# Designing a minibinder against a bacterial peptidyl-prolyl cis-trans isomerase

Target sequence: MPEPSIKNALEGNKTAAELPIGGGKAPEAGDVPQTGTFQVAFTTTAGPFTIEVDRSWAPIGAQRFHDLVASGFYNDAGFFRVLKDFMVQFGLPADPANIARWGVISDDPVVKSNKPSYVSFATAGPNSRTTQIFINYEDNANLDDQGFSPFGRVIEGMENVRRINGQYGQTPDQGQIRTQGNTYLKKNFQDLDYVVSATFVTEEAGGEEEAD

Starting binder sequence: MSKSKSFVVITFEAEREDGTIYIVTIIYDPDQKHYEVSVERKNEPYPSSDLAFRTASEVLSFIRRNKFKLVREL

Predicted complex (target, then binder):
Amino acid sequence: MPEPSIKNALEGNKTAAELPIGGGKAPEAGDVPQTGTFQVAFTTTAGPFTIEVDRSWAPIGAQRFHDLVASGFYNDAGFFRVLKDFMVQFGLPADPANIARWGVISDDPVVKSNKPSYVSFATAGPNSRTTQIFINYEDNANLDDQGFSPFGRVIEGMENVRRINGQYGQTPDQGQIRTQGNTYLKKNFQDLDYVVSATFVTEEAGGEEEAD
Amino acid sequence: MSKSKSFVVITFEAEREDGTIYIVTIIYDPDQKHYEVSVERKNEPYPSSDLAFRTASEVLSFIRRNKFKLVREL
């Protein structure tokens, strides 16, 4: 059977099955921990920073971020969209082969405002979060009503987040990053900043306290 | 100059139920054989994440699920 053109179908009210790329069942709230905190240390070409995640803010998003970090997904990822009066966005992978396993997740209710240093997933509309996250540079409370639910905040190194190179703004093309990864970024945006690594902060044995 | 095989299928203004106006761009990537959909706000910053879909039917389902009512082609 011939498929209708996208233009013709947009004028009609036809329905089709939804199968986002990266498929598997989307996690739901009942499938993930609802409470707890953890921290992720980012080493970057602009300096280190640490994100603290509070699962009670956005449990579905928090679990997705946890799983992405655990898999090494953010390692070598470029800061491809840097708008100094708004936010910095990253989370498309250095190797395009890594994106396919990460399908959409269901939205979390918004219970924290998008304030400076707060971290949320980027979206393409309801229930479309996948891998990309942004760190707010400014008070972006207008995003709260649009369903952007913070799952954590930068607790150390926000100064380094603000130093991330913004000279390219939003000119890097997300589609090209999705298909070519760092080959595209390094060829075309030679001064871009990158995540070097993202790793969980673990408690260390033998800490000492000194009174002065 | 960079050479890309991707091409724009359509760019359009879309309205959602609350009256918010979006710019939706649908691109076909012949190397990956996928459609890519980007969503931006008209005249406002928006932290957009592109999505990829294998078929035109999946793209249309996404548009309908998100209630993007076509206002005009750009």
């Amino acid at each position: 059977m011939p498929e209708p053109s996208i233009k013709n179908a947009l004028e009609g009210n036809k329905t089709a099955a939804e199968l986002p790329i990266g498929g598997g069942k989307a996690p739901e709230a009942g499938d993930v921990p609802q409470t707890g905190t953890f921290q992720v240390a980012f080493t970057t070409t602009a300096g280190p920073f640490t994100i603290e995640v509070d699962r009670s803010w956005a449990p579905i998003g928090a679990q997705r971020f946890h799983d992405l970090v655990a898999s090494g997904f953010y390692n070598d990822a470029g800061f491809f969209r840097v708008l100094k009066d708004f936010m910095v966005q990253f989370g498309l992978p250095a190797d395009p082969a890594n994106i396919a396993r990460w399908g959409v997740i269901s939205d979390d209710p918004v219970v924290k405002s998008n304030k400076p240093s707060y971290v949320s997933f980027a979206t393409a509309g309801p229930n479309s979060r996948t891998t990309q996250i942004f760190i707010n540079y400014e008070d972006n409370a207008n995003l709260d009503d649009q369903g952007f639910s913070p799952f954590g905040r930068v607790i150390e190194g926000m100064e380094n987040v603000r130093r991330i190179n913004g000279q390219y703004g939003q000119t890097p093309d997300q589609g090209q990053i999705r298909t070519q990864g760092n080959t595209y970024l390094k060829k075309n945006f030679q001064d871009l900043d990158y995540v070097v690594s993202a790793t969980f902060v673990t408690e260390e044995a033998g800490g000492e306290e000194e009174a002065d | 100059m960079s050479k890309s095989k991707s091409f724009v299928v359509i760019t359009f203004e879309a309205e959602r139920e609350d009256g918010t106006i979006y710019i939706v761009t649908i691109i076909y990537d012949p190397d990956q054989k996928h459609y890519e959909v980007s969503v931006e706000r008209k005249n406002e910053p928006y932290p957009s994440s592109d999505l990829a879909f294998r078929t035109a039917s999946e793209v249309l389902s996404f548009i309908r699920r998100n209630k993007f009512k076509l206002v005009r082609e750009l």

Every structure and binding outcome here is a computed prediction, not a measurement.

## The strands and central loop

Round 1 tests Val39Arg/Leu70Val. These binder strand residues rest against the target's Ala124 and Leu10, respectively. Carrying both substitutions, the binder is predicted to interact more weakly than the starting design, which remains the incumbent. Arg39 still meets Ala124, but Val70 leaves Leu10 and only grazes the target's Ile6. Lost hydrophobic packing may be the cost, though neither substitution is tested alone.

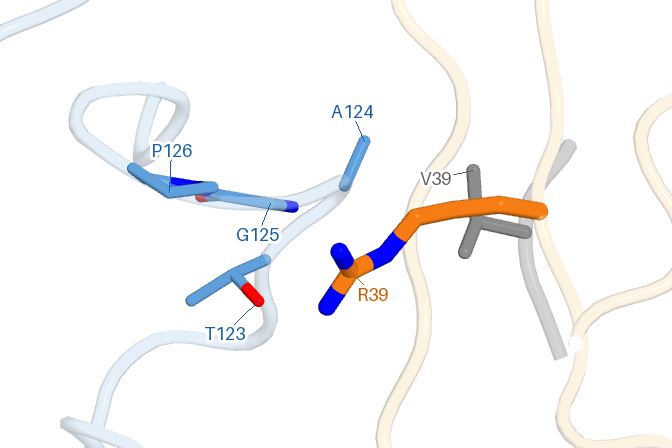
Val39Arg near the target's Ala124, with the old side chain gray, the new one orange and target residues blue. The close-ups each come from a single predicted structure, whose polar contacts are dashed; the discussion ignores those that don't recur across predictions.

Round 2 tries Tyr46Gln/Leu51Arg. The binder's loop residue Tyr46 lies against the target's Phe148 and hydrogen-bonds to Thr123 and, through its backbone, Arg81. Binder Leu51, on a strand, touches the target's Ala124. Under this pair, the modelled interface becomes far weaker. No reliable placement emerges, so new contacts are unknown. Replacing ring and aliphatic packing with polar groups plausibly suits these sites poorly.

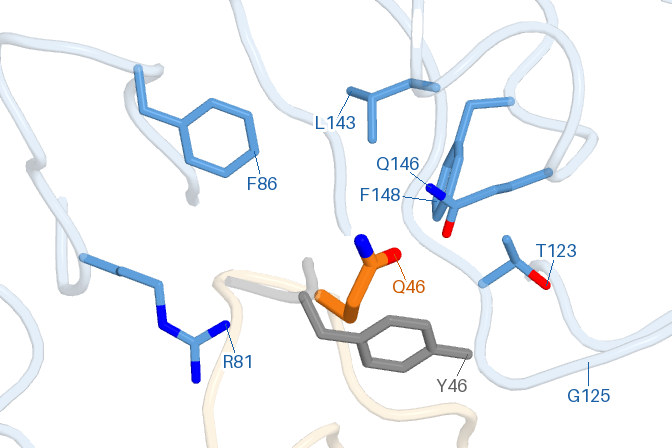
Tyr46Gln with target residues including Arg81, Thr123 and Phe148.

Round 3 makes Pro45Glu/Leu70Gln, where the binder's loop proline touches the target's Phe86 and the leucine touches its Leu10. The predicted binding call is a loss. Glu45 still reaches Phe86, while Gln70 shifts to the target's Ile6. Both replacements of Leu70 give up Leu10, which suggests that contact matters, but removing proline could also loosen the loop.

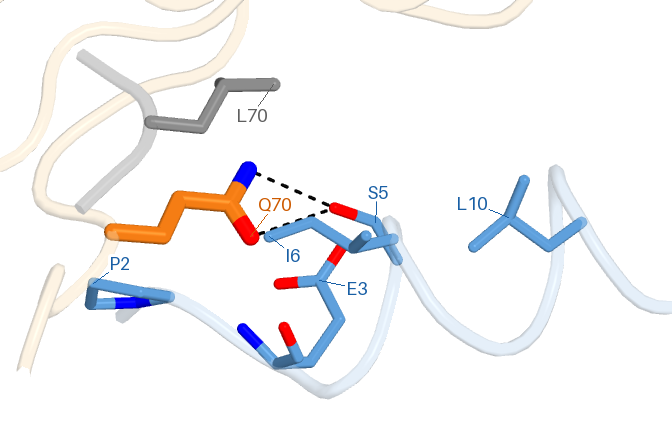
Leu70Gln near the target's Ile6 and Leu10.

## The helix and its neighboring loop

Round 4 introduces Phe62Glu in the binder's helix, where the ring sits against the target's Ala124. Our model estimates that this greatly diminishes binding. The variant has no dependable docked position. A carboxylate is probably a poor replacement beside a nonpolar alanine, and the ring may also support the binder's fold.

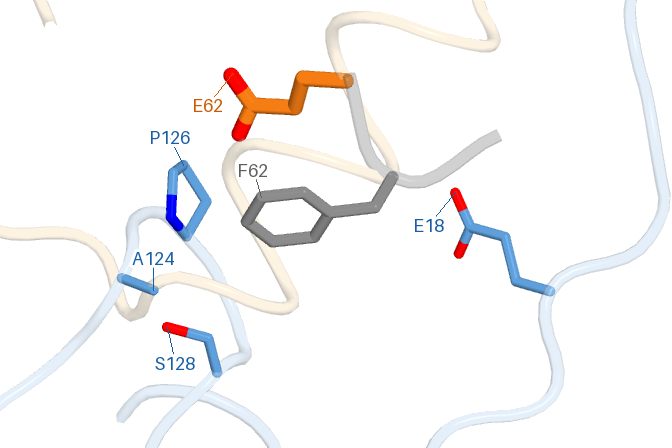
Phe62Glu, overlaid on the earlier design's pose, near the target's Ala124, Pro126 and Ser128.

Round 5 combines Glu44Leu/Arg64Gly. The binder's loop glutamate only brushes the target's Asn142, and its helix arginine leans on the target's Thr15. For this variant, predicted binding improves, and it becomes the incumbent. Leu44 has no persistent partner and Gly64 just skims the target's Ala16. The target's Leu19 now meets binder Ile63 instead of Glu58, and binder Ser61 loses a hydrogen bond. The helix may sit more comfortably, but the contacts give no clear explanation or way to divide the credit.

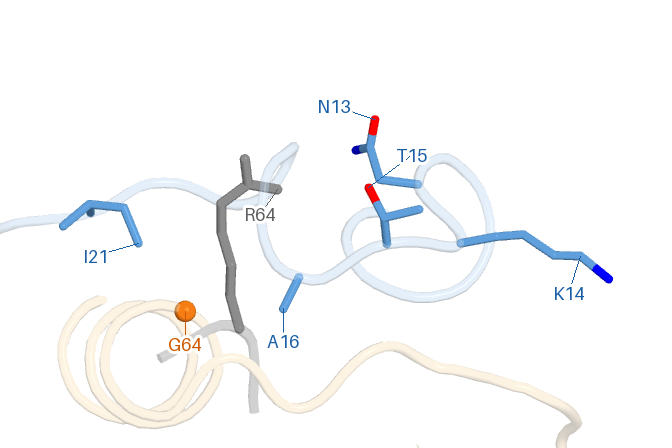
Arg64Gly beside the target's Thr15 and Ala16.

## The loop serines

Round 6 tests Ser48Val/Ser49Gln. Binder Ser48 hydrogen-bonds to the target's Arg81 and, through its backbone, to Gln89 and Gln174. Binder Ser49 nestles against the target's Ala122, Thr123 and Gln132, hydrogen-bonding to the latter two. Carrying this pair, the binder is expected to interact far more weakly than the incumbent. Val48 loses the bond to Arg81, and Gln49 trades its Gln132 bond for others to the target's Ser128 backbone and Thr130. Larger side chains may crowd this site.

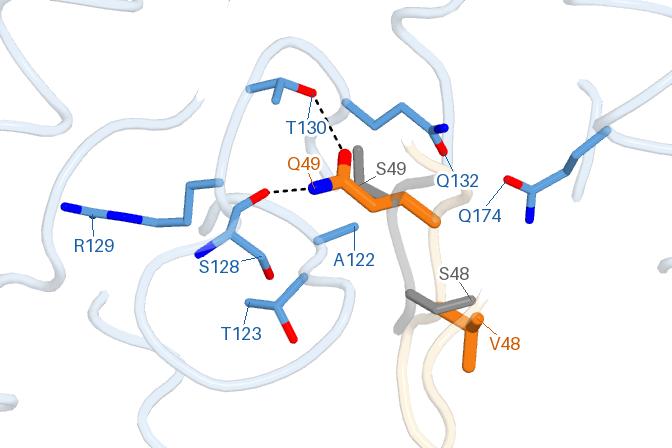
Ser48Val/Ser49Gln among the target's Thr123, Ser128, Thr130, Gln132 and Gln174.

Round 7 isolates Ser48Val, at the serine that bonds to the target's Arg81. Under this substitution, the modelled interface again becomes far weaker. The backbone bonds survive, but the Arg81 bond goes, and binder Pro45 and Tyr46 lose contact with the target's Phe86 and Gly125 backbone, respectively. Valine lacks a hydroxyl, and its branching probably disturbs the loop. It could account for the previous result by itself, leaving the effect of Ser49Gln unknown.

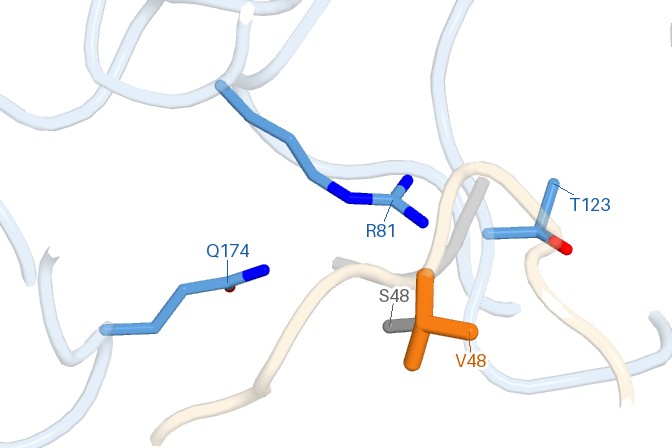
Ser48Val near the target's Arg81, Thr123 and Gln174.

## Contacts around the loop and rim

Round 8 makes Ser57Arg, at a binder helix position that hardly reaches the target's Gly22. The predicted binding call is essentially no change, so the incumbent stays. Binder Arg57 and Ser61 now contact the target's Leu19, while binder Ile63 lets go of it. The exchange apparently evens out.

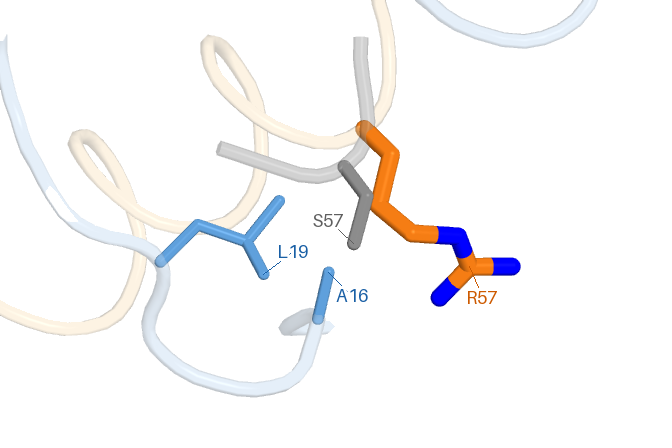
Ser57Arg near the target's Ala16 and Leu19.

Round 9 tries Arg41Lys/Glu73Lys on the binder's strands. Arg41 hydrogen-bonds to the target's Gln146, and Glu73 forms a salt bridge with the target's Lys7 while lying near its Glu11. Our model estimates that the pair diminishes binding. Lys41 keeps the hydrogen bond, and Lys73 now pairs with Glu11 but faces the like charge of Lys7. Attraction and repulsion have swapped partners, so the cause is unclear.

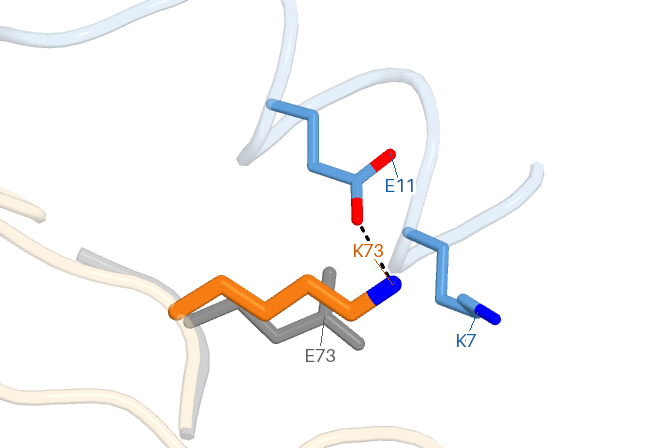
Glu73Lys beside the target's Lys7 and Glu11.

Round 10 introduces Tyr46Ile. In the incumbent, this binder tyrosine contacts the target's Phe148 and hydrogen-bonds to Arg81, Thr123 and the Gly125 backbone. For this variant, predicted binding deteriorates sharply. Only the bond from its backbone to Arg81 remains. Together with round 2, this suggests that the site needs tyrosine's combination of ring, reach and hydroxyl.

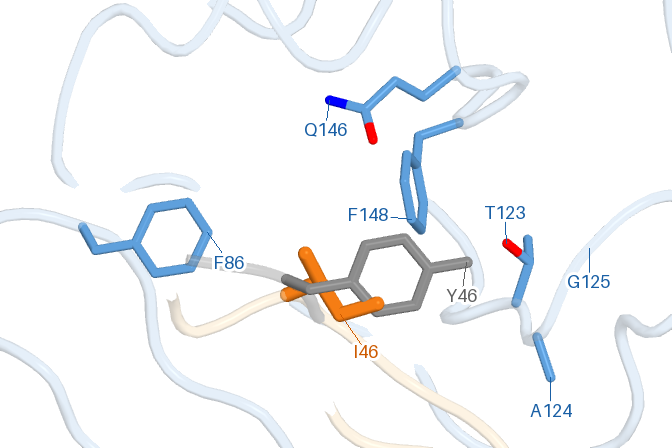
Tyr46Ile near the target's Thr123, Gly125 and Phe148.

Round 11 tests Thr20Lys, at a binder strand position with no lasting target contact. Carrying it, the binder is predicted to interact more strongly, and the substitution joins the incumbent. Lys20 forms a salt bridge with the target's Asp145 and lies against Gln146. Its length and positive charge likely bring an unused acidic site within reach.

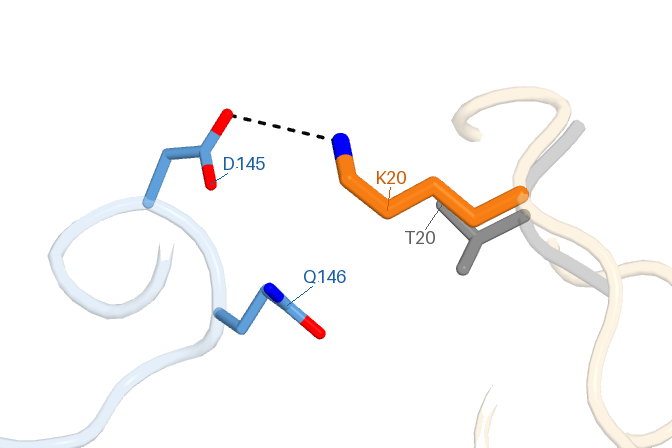
Thr20Lys beside the target's Asp145 and Gln146.

Round 12 makes Asn66Arg in the binder's helix, where the asparagine touches the target's Pro126. Under this substitution, the modelled interface becomes stronger, giving a new incumbent. Arg66 lies along the target's Pro126 and Asn127 and hydrogen-bonds to the backbone of both, while binder Phe62 gains contact with the target's Ser128. Arginine's long side chain and hydrogen-bond donors seem well suited to this loop's carbonyls.

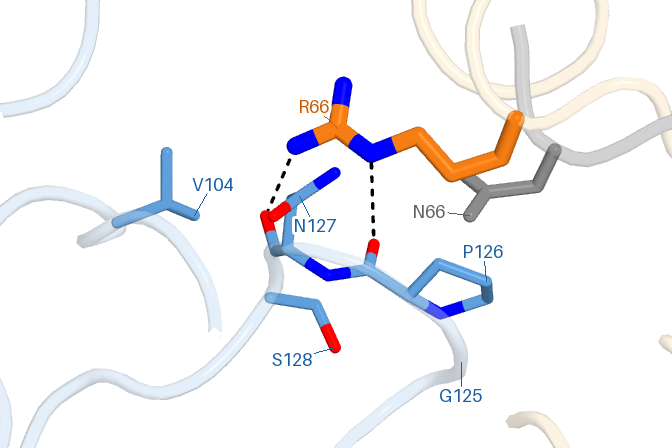
Asn66Arg along the target's Pro126, Asn127 and Ser128.

## Facing the target's N-terminal region

Round 13 tries Tyr35Met, at a binder strand residue that rests on the target's Ile6. The predicted binding call is a large loss. The model cannot place this variant with confidence. Flexible methionine may fail to replace the broad, rigid ring, either against Ile6 or within the binder's fold.

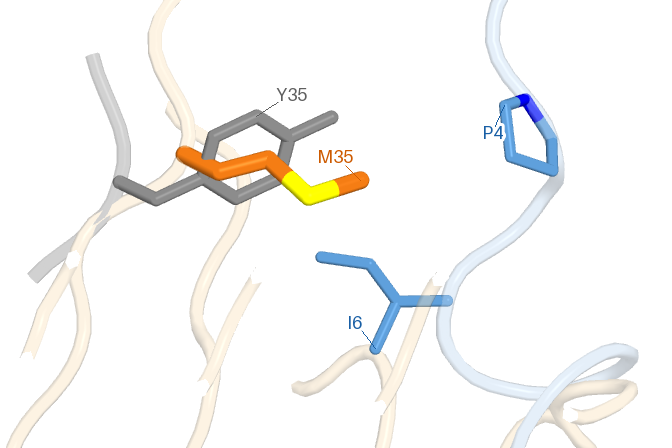
Tyr35Met, overlaid on the earlier design's pose, near the target's Pro4 and Ile6.

Round 14 introduces Ala56Phe, where the binder's helix touches the target's Glu3 and Ile6. Our model estimates that binding stays about the same, and the incumbent is retained. Phe56 contacts Ile6, as binder Ile10 now does, but binder Ile26, Tyr35 and Val59 lose it. The ring appears to displace existing packing instead of adding to it.

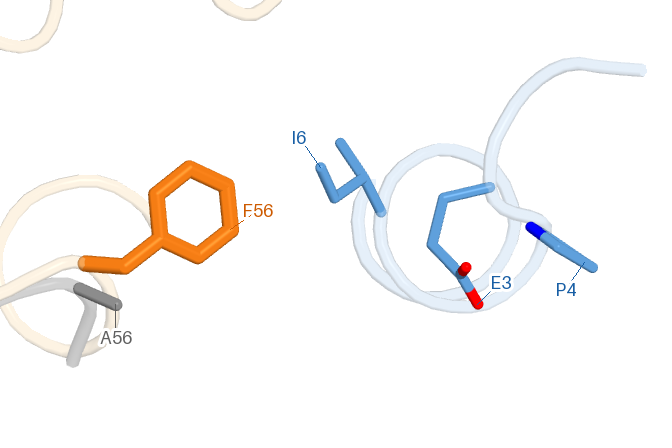
Ala56Phe near the target's Glu3, Pro4 and Ile6.

Round 15 tests Glu58Lys, at a binder helix residue that has no consistent target contact in the incumbent. For this variant, predicted binding deteriorates severely, and it is discarded. No trustworthy complex results, and direct contacts cannot explain why. The charge reversal might upset the binder's fold or longer-range electrostatics.

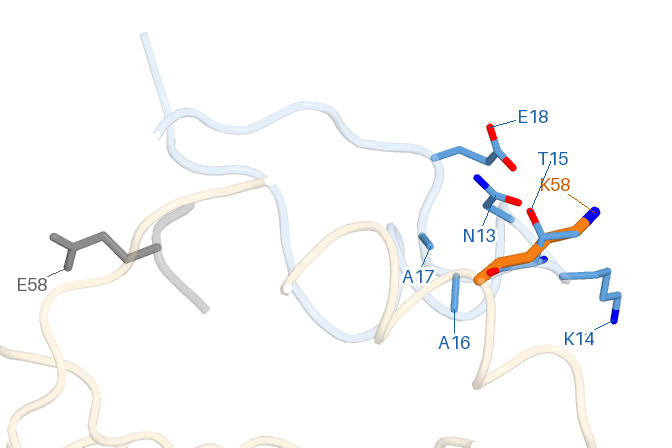
Glu58Lys, overlaid on the earlier design's pose, near the target's Asn13 to Glu18 stretch.

## What the target favors

The best design carries Thr20Lys/Glu44Leu/Arg64Gly/Asn66Arg. Its interface is confidently modelled, and its predicted binding is far better than the starting design's.

Final binder sequence: MSKSKSFVVITFEAEREDGKIYIVTIIYDPDQKHYEVSVERKNLPYPSSDLAFRTASEVLSFIGRRKFKLVREL

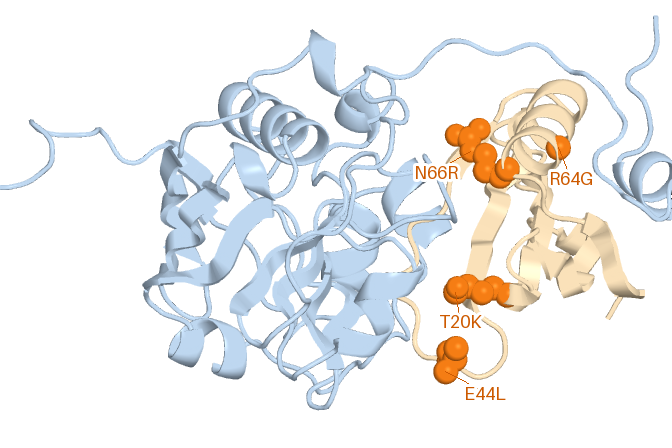
The final complex, with the target pale blue, the binder pale orange and side chains that differ from the start as orange spheres.

The predictions favor preserving the binder's loop from Pro45 to Asp50. Position 46 prefers tyrosine, and position 48 prefers serine over valine, although its bond to the target's Arg81 is absent from the final model. Binder Pro47, never varied, sits among the target's Phe86, Phe134, Leu143 and Phe148.

Outside the loop, they favor aromatic rings at binder positions 35 and 62, against the target's Ile6 and Ala124, and, less certainly, leucine at 70 against its Leu10. Long, positive side chains help where they find partners: binder Arg66 at the target's Pro126 and Asn127 backbone, and binder Lys20 at its Asp145, a contact that appears as packing in the final model. Binder Leu44 and Gly64 are supported only as a pair.

Extra bulk at binder positions 56 and 57 brings no predicted benefit. The predictions argue against removing the interface's aromatic rings, putting valine at 48, or reversing the charge of binder Glu58, even though it makes no steady contact with the target.